# Mutating an antibody Fv against a plant MATH domain

The target was the MATH domain of the Arabidopsis thaliana MATH domain and coiled-coil domain-containing protein At3g58240: DNKFTWVIKNFCSVSPKPIYSDQFLIGGNKWHILAYSKKRDGHQFLCLDLELVDCEFLPSEWRKVVKVSFTVVNFFSKKLSRQIGLKHCFNKKERSKGGSLFHLSELTDKKSGFLVDGEVEIVAQI

The starting binder was an antibody Fv with heavy and light variable domains: VH: EVQLVQSGAEVKKPGESLKISCKGSGYTEDFGYVGWVRQMPGKGLEWMGIIFENGTRIRYSPSFQGQVTISADKSITTAYLQWSSLKASDTAMYYCARGIEIDDTNVFGLWGQGTLVTVSS VL: DIVMTQTPLSSPVTLGQPASISCRSSQSLLAFNGNNRLSWLQQRPGQPPRLLIYEASNRLSGVPDRFSGSGAGTDFTLKISRVEAEDVGVYYCMQILQPPYTFGGGTKVEIK

Here is the predicted structure of the unmutated complex.
Amino acid sequence: DNKFTWVIKNFCSVSPKPIYSDQFLIGGNKWHILAYSKKRDGHQFLCLDLELVDCEFLPSEWRKVVKVSFTVVNFFSKKLSRQIGLKHCFNKKERSKGGSLFHLSELTDKKSGFLVDGEVEIVAQI
Amino acid sequence: EVQLVQSGAEVKKPGESLKISCKGSGYTEDFGYVGWVRQMPGKGLEWMGIIFENGTRIRYSPSFQGQVTISADKSITTAYLQWSSLKASDTAMYYCARGIEIDDTNVFGLWGQGTLVTVSS
Amino acid sequence: DIVMTQTPLSSPVTLGQPASISCRSSQSLLAFNGNNRLSWLQQRPGQPPRLLIYEASNRLSGVPDRFSGSGAGTDFTLKISRVEAEDVGVYYCMQILQPPYTFGGGTKVEIK
């Protein structure tokens, strides 16, 4: 119940413009995940953000410290899965937090074990 | 002991529907992922498709896309292979195979006993 | 799709003699972690397939040491050092690098 699985279809089309997961409820709050690319030092990286949804219905002083881990699943081996953890105090002004995971070239190569039929599986655990 | 047990042999007529099953037993862990393999009489093995963990991702080999339906019932650790309208050319042995992790690598190490499907008028 | 080509189609051998089976893939099966995503399966007469060798060269627990796998990239070999009566059957190579997974055409090993 603290875990959400997102399969990103047509992953090779991920771009700087974010794509959004379905919304999900964990810990009494509604969330979704954003996925987008970012260029750094000549390389493209996958970025994942956790974002609070419907925050206008929360009290003005609402805040919550959340630990989230994002796992990009490796089909060849669980040991090769890649994970990033973050801790952030969410509030109505800071409703989104994420990080850069790793090179898109690694993710988009069929020999890496992350890409299966153009899809990548992301698991968020809060 | 971990094993895959398939439903029994079927004798059918062309045009009839059929759903065969592959049930995992002895598991203490997740459903995993299950593939289906056809072996026509006297022929080799053909990969038909796979259903991944949680039953939400299904991938068919191109020649089987639209010809069969793969599904699962995670609550009873069972995968299914289904035809809406059988043809005589569907006469074959059908195997299921499950991915397992050995030495930190995922391989198809567990195979069902097979289900013989015979379609004849 | 990755095409798997297996030779020979039939390998009649004298009991106690070696057998060698070749498998070639239309593209490299080498994953970035250095492992080749190739399996060898055995199908005895009237039985389901069973896994013998995973990742080109690793014997599954319980498989006799007379079975050995070798090769990398696109060329792979299964050897049986001394064929026994129980080794009669059809052997398949199988790539599991990418869907759709594909099999070689099979090699029938039989006692002559």

Numbering runs sequentially along each chain and follows no antibody scheme. The site centered on a target loop bearing Phe75 and Phe76, followed by Ser77 and the helical Lys78 and Lys79. The light chain also reached target Asp109, Lys111 and Ser112, while the heavy chain met target Val116 and an acidic patch of Asp117, Glu119 and Glu121.

All structures and binding effects here were computed, and none has been tested by experiment. Each round mutated the template, meaning the best design so far, and its mutations were carried forward only where stated.

## The antibody's binding loops

Round 1 tried heavy F52L+R57H in CDR-H2. Heavy Phe52 had rested against target Phe75 and Val116, while heavy Arg57 touched target Val7 and formed salt bridges with Glu119 and Glu121. The variant was predicted to engage the target about as strongly as the template did. Its placement was uncertain, so the tie did not show that those contacts were dispensable.

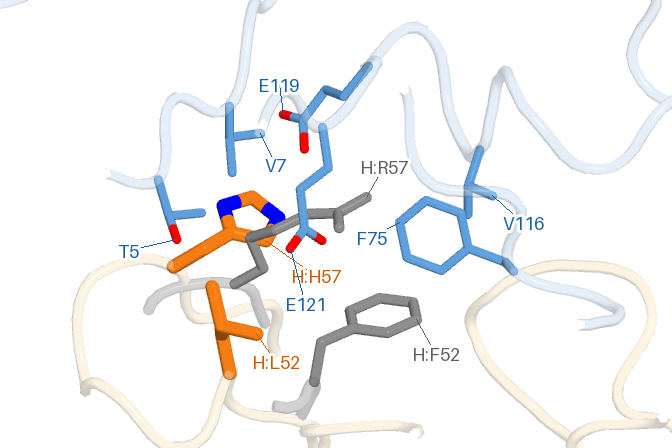
Heavy F52L+R57H near target Phe75, Val116, Glu119 and Glu121, with old side chains gray, new ones orange and target residues blue. These views use one predicted model apiece and draw its polar contacts as dashes; a bond that most other predictions lack is treated as absent in the text.

Round 2 made light F32A+Y101L. Light Phe32 had lain against target Asp109, Lys111 and Ser112, sharing a backbone hydrogen bond with Lys111, while light Tyr101 had no stable contact. In the model, this variant was a weaker binder than the template. No reliable complex emerged to explain why.

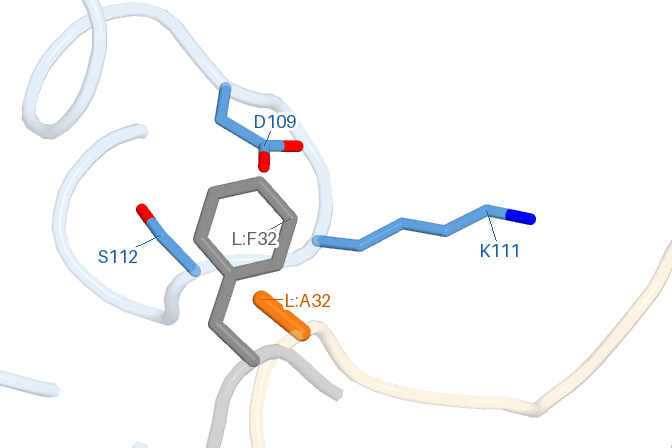
Light F32A beside target Asp109, Lys111 and Ser112.

Round 3 introduced light L30D+L97Q. Light Leu30 had grazed target Lys111, and light Leu97, in CDR-L3, had touched target Phe76 and Lys111. The pair was a predicted loss for binding. The new geometry was unresolved, but polar glutamine may have been a poorer neighbor than leucine for an aromatic ring.

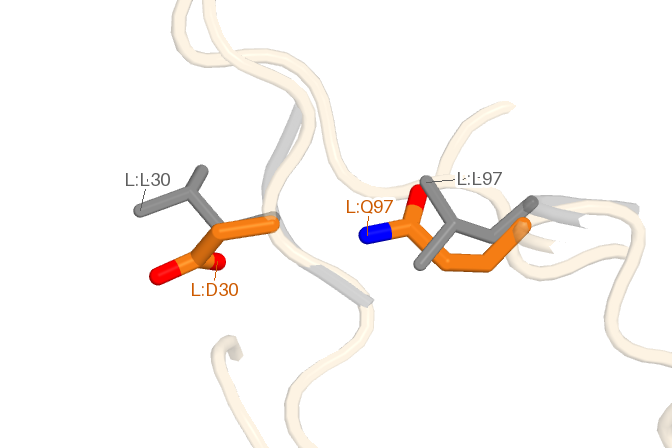
Light L30D+L97Q, with the old binder laid onto the new pose and no target residue near enough to draw.

Round 4 combined heavy Y33N+I58K+G99M. Of the old residues, only heavy Tyr33 had reached the target, brushing Phe75. The variant was expected to engage the target less strongly than the template did. It could not be placed with confidence, and no single mutation could be blamed.

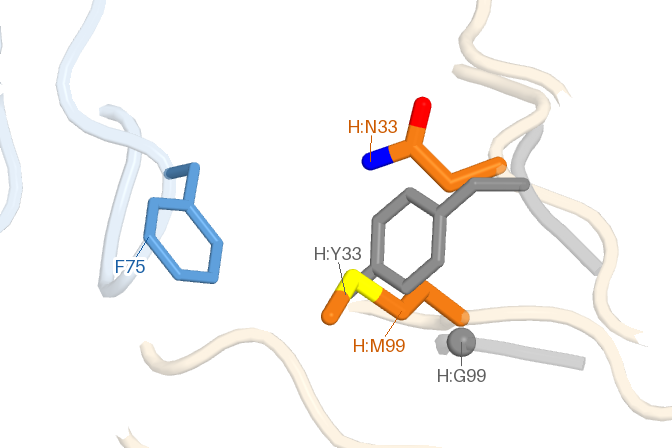
Heavy Y33N+G99M near target Phe75.

## Target Thr5 and the site's loops

Round 5 joined heavy N54S+T56I with light F32S. Neither heavy residue had held a steady contact, and light Phe32 had covered target Asp109, Lys111 and Ser112. The variant was a far stronger predicted binder and became the template.

Heavy Ser54 and Ile56 both settled against Thr5, on a target strand. Light Ser32 kept the backbone pairing with target Lys111 and added hydrogen bonds to that backbone and to Asp109. A small hydroxyl plausibly suited this polar loop, and isoleucine offered a nonpolar surface for threonine's methyl group, but their shares of the gain could not be separated.

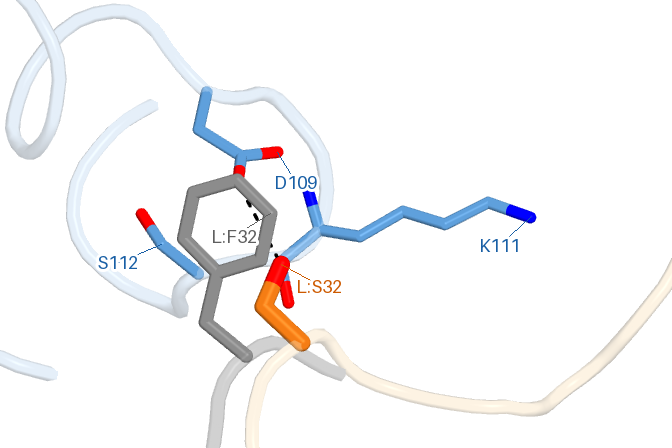
Light F32S beside target Asp109, Lys111 and Ser112.

Round 6 tried heavy T105S + light Y101L. Heavy Thr105 had skimmed target Phe76 and Ser77, and light Tyr101 still lacked a steady partner. The pair was a computed gain for binding and was carried forward.

Heavy Ser105 remained marginal, but light Leu101 and heavy Ile50 now met target Phe75, and the backbone of light Ser28 hydrogen-bonded to target Lys111. The smaller leucine may have let both chains close around the ring. Light Y101L had also been part of the loss in round 2, so any benefit could depend on its companions.

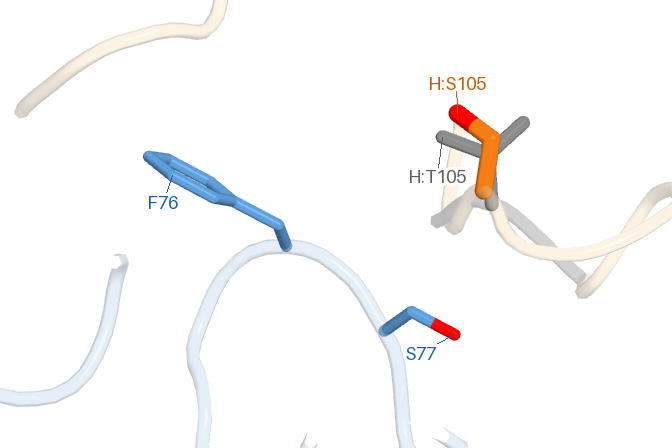
Heavy T105S beside target Phe76 and Ser77.

Round 7 made light L30V+P99L. Light Leu30 had grazed target Lys111, while light Pro99 sat against target Phe75 and Val116. The modeled variant engaged the target about as strongly as the template did. Light Leu99 extended to target Asp117, but heavy Arg59 lost its salt bridge there, so gains and losses may have canceled.

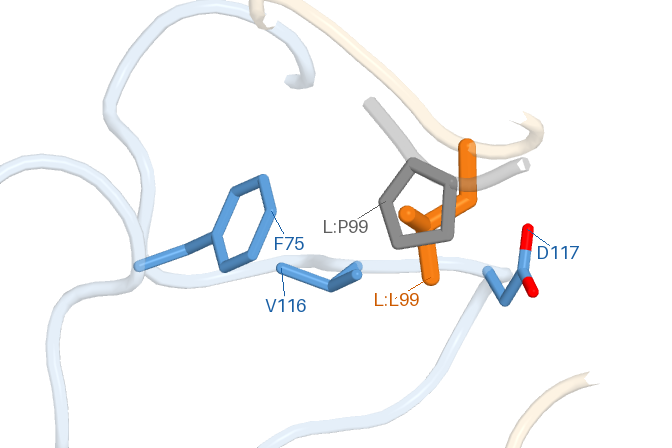
Light P99L among target Phe75, Val116 and Asp117.

## The polar and charged rim

Round 8 introduced heavy I56L+D104H. Heavy Ile56 had touched target Thr5, while heavy Asp104 had a salt bridge to target Lys79 and a backbone hydrogen bond to Ser77. The variant was predicted to be about as effective a binder as the template. Heavy Leu56 still reached target Thr5, and heavy His104 leaned on target Lys79 without either polar link. New hydrogen bonds from CDR-H1 may have compensated.

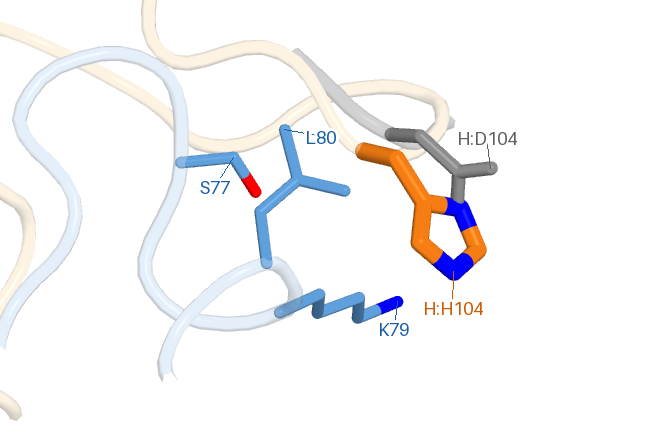
Heavy D104H near target Ser77, Lys79 and Leu80.

Round 9 tested heavy R59N+S105H. Heavy Arg59 had formed salt bridges with target Asp117 and Glu119, and heavy Ser105 had skimmed target Phe76 and Ser77. The pair was roughly binding-neutral in the model. Heavy His105 stayed peripheral, while heavy Asn59 hydrogen-bonded to target Asp117. Exposed salt bridges compete with water, which may explain why a neutral donor could stand in.

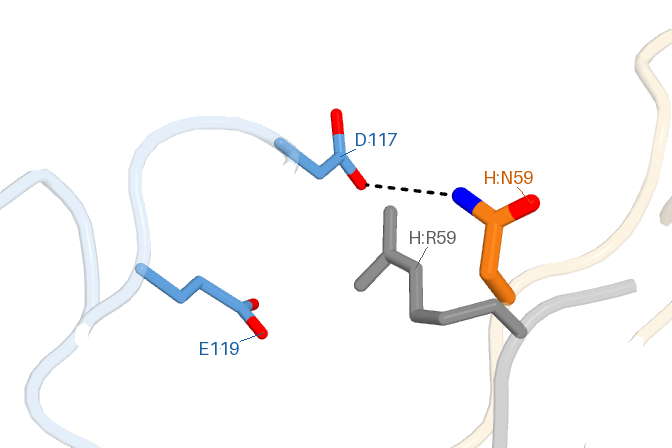
Heavy R59N facing target Asp117 and Glu119.

Round 10 restored two starting residues with heavy S54N+S105T. Heavy Ser54 had rested on target Thr5, with heavy Ser105 at the fringe of target Phe76 and Ser77. The variant was predicted to engage the target less strongly than the template did. Heavy Asn54 hydrogen-bonded to target Thr5, but neighboring heavy Glu53 lost a salt bridge to target Lys78. The larger amide may have shifted CDR-H2, costing more than its bond returned.

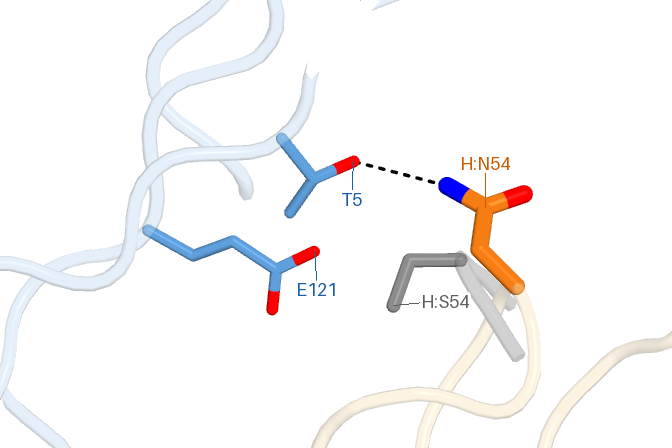
Heavy S54N near target Thr5 and Glu121.

Round 11 combined heavy D30T+S105T with light S32A. Heavy Asp30 had no stable contact and heavy Ser105 only faint ones, whereas light Ser32 had hydrogen-bonded to target Asp109 and Lys111. The computed result was a binder about as effective as the template. Light Ala32 lost the hydroxyl's bonds but kept the backbone pairing, and heavy Thr30 reached target Lys78. Either the hydroxyl mattered little or new contacts offset its removal.

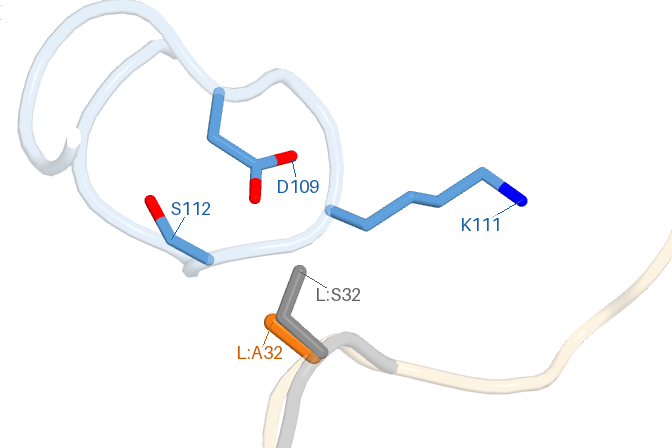
Light S32A beside target Asp109, Lys111 and Ser112.

## Around target Phe75 and Val116

Round 12 made heavy E53P + light L101F. Heavy Glu53 had paired with target Lys78, and light Leu101 had touched target Phe75. The change was predicted to be about binding-neutral. Proline gave up the salt bridge, light Phe101 kept the ring contact, and the backbone of heavy Glu29 hydrogen-bonded to target Lys78, perhaps making up the difference.

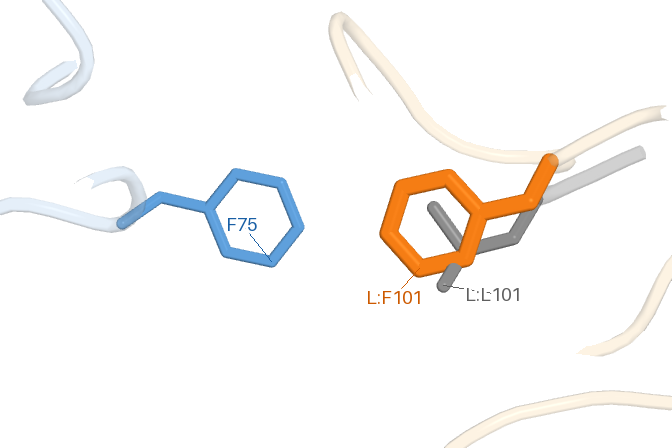
Light L101F beside target Phe75.

Round 13 tried heavy F52L + light S28Q. Heavy Phe52 had lain against target Phe75, and the backbone of light Ser28 had bonded to target Lys111. The variant was expected to engage the target far less strongly than the template did. No dependable structure resulted, so lost ring-to-ring packing was only a possible cause. Heavy F52L had been part of a tie in round 1, though on an earlier template with perhaps less to lose.

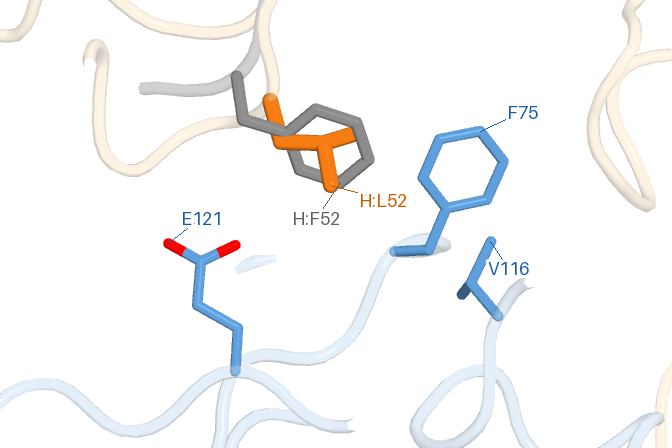
Heavy F52L near target Phe75, Val116 and Glu121.

Round 14 introduced heavy Y33N+S54N. Heavy Tyr33 had by now settled against target Phe75, and heavy Ser54 against target Thr5. This variant was a far weaker predicted binder than the template. Heavy Asn33 found no steady partner, heavy Ile50 also left target Phe75, and heavy Asn54 hydrogen-bonded to target Glu121. Both an uncovered ring and a displaced CDR-H2 may have contributed.

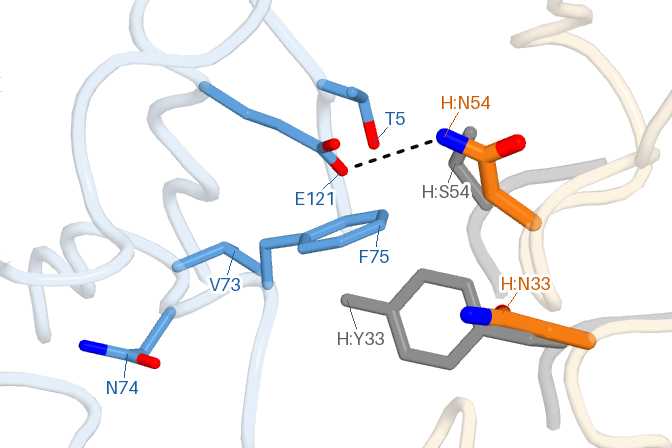
Heavy Y33N+S54N near target Thr5, Phe75 and Glu121.

Round 15 paired heavy D30T + light P99L. Heavy Asp30 had lacked a lasting contact, while light Pro99 had touched target Phe75 and Val116. The pair was a modeled gain for binding and entered the template.

Heavy Thr30 only brushed target Lys78, and light Leu99 rested on target Val116. Leucine suits a nonpolar neighbor, but these contacts hardly explained the gain. Each mutation had earlier appeared in a tie with different companions.

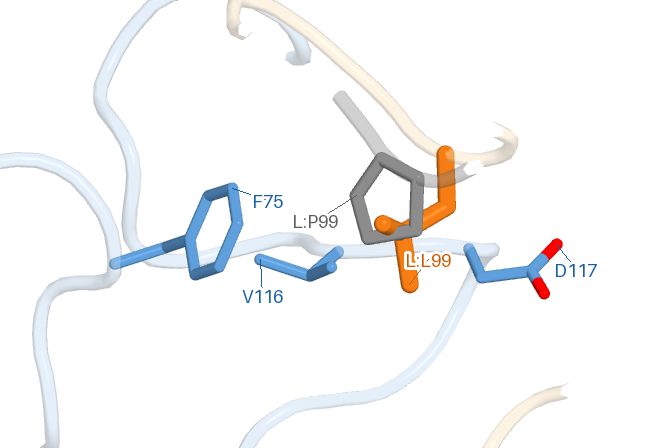
Light P99L with target Phe75, Val116 and Asp117.

## The aromatic loop and its charged neighbors

Round 16 tested heavy F31E + light R37M. Heavy Phe31 had made no steady contact, and light Arg37 had lain against target Phe76. The change was a large predicted loss for binding. Heavy Glu31 gained a salt bridge to target Lys78, and light Met37 still touched target Phe76, but light Leu97 and Leu101 lost their respective contacts with target Phe76 and Phe75. A new charge pair apparently could not repay looser central packing.

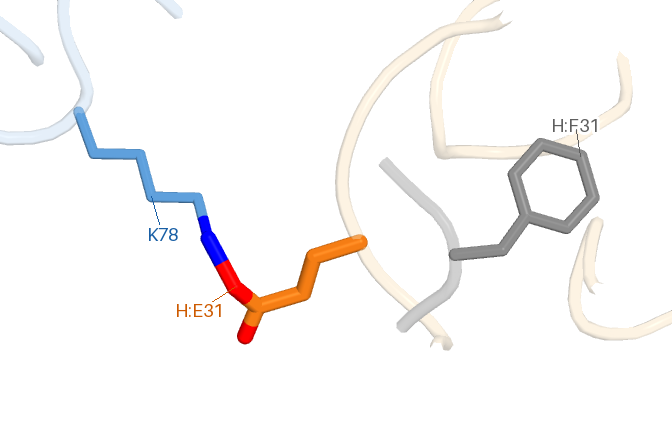
Heavy F31E beside target Lys78.

Round 17 made heavy S54Y+R59Y. Heavy Ser54 had touched target Thr5, and heavy Arg59 had paired with target Asp117 and Glu119. In the model, the variant engaged the target less strongly than the template did. Heavy Tyr54 made no stable contact. Heavy Tyr59 spread over target Val116 and Asp117 and hydrogen-bonded to Glu119, which lost its salt bridge with heavy Arg57. The bulky rings probably disturbed the loop's fit and charge pairing.

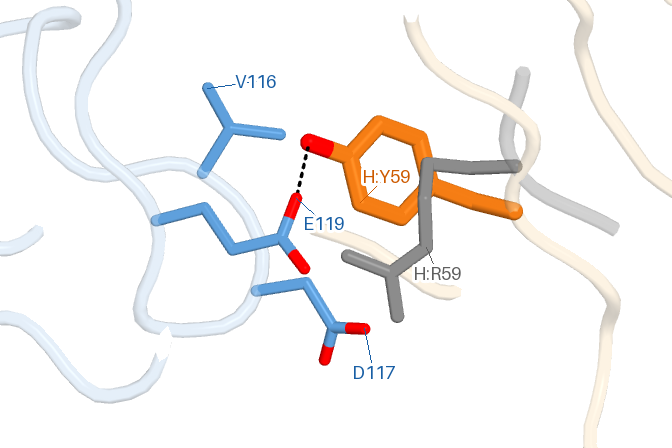
Heavy R59Y facing target Val116, Asp117 and Glu119.

Round 18 tried heavy Y33D + light L30V. Heavy Tyr33 had pressed against target Phe75, and light Leu30 had grazed target Lys111. The variant was predicted to bind about as effectively as the template. Heavy Asp33 scarcely reached target Phe75, and light Leu101 lost it, while heavy Phe52 gained target Val116 and heavy Asn106 bonded to the backbone of target Phe75. The tyrosine thus seemed replaceable, which cautioned against blaming round 14 on its removal alone.

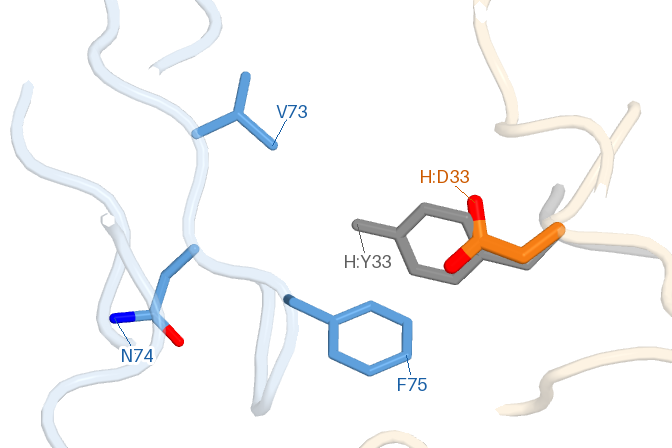
Heavy Y33D near target Val73, Asn74 and Phe75.

## The whole interface

The best design was the template from round 15, carrying heavy D30T+N54S+T56I+T105S and light F32S+P99L+Y101L. It was predicted to bind far better than the starting Fv, through a confidently modeled interface.

Its sequence was: VH: EVQLVQSGAEVKKPGESLKISCKGSGYTETFGYVGWVRQMPGKGLEWMGIIFESGIRIRYSPSFQGQVTISADKSITTAYLQWSSLKASDTAMYYCARGIEIDDSNVFGLWGQGTLVTVSS VL: DIVMTQTPLSSPVTLGQPASISCRSSQSLLASNGNNRLSWLQQRPGQPPRLLIYEASNRLSGVPDRFSGSGAGTDFTLKISRVEAEDVGVYYCMQILQLPLTFGGGTKVEIK

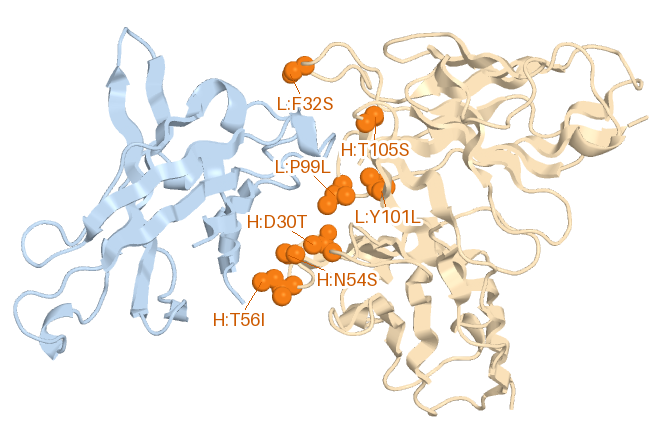
The final complex, with the target pale blue, the binder pale orange and side chains that differ from the start as orange spheres.

The predictions favored enclosing the target's two phenylalanines. Heavy Tyr33, Ile50 and Phe52 surrounded target Phe75, together with leucine or phenylalanine at light 101. Light Ala31, Arg37 and Leu97 covered target Phe76, whose backbone paired with heavy Asn106, and light Leu99 supplied a nonpolar partner for target Val116.

Around that center, they favored a small serine at heavy 54 and an aliphatic residue at heavy 56 against target Thr5, a small residue at light 32 beside the backbone of target Lys111, and heavy Arg57 facing the acidic patch. The salt bridges of heavy Glu53, Arg59 and Asp104 appeared more negotiable.

They disfavored variants with asparagine or tyrosine at heavy 54, asparagine at heavy 33 or glutamine at light 97, as well as the pairs heavy F52L + light S28Q and heavy F31E + light R37M. Because mutations always came in groups, these preferences remained inferences. More broadly, an added polar bond at the rim did not rescue predicted binding in rounds 14 and 16, where packing around the target's rings opened up.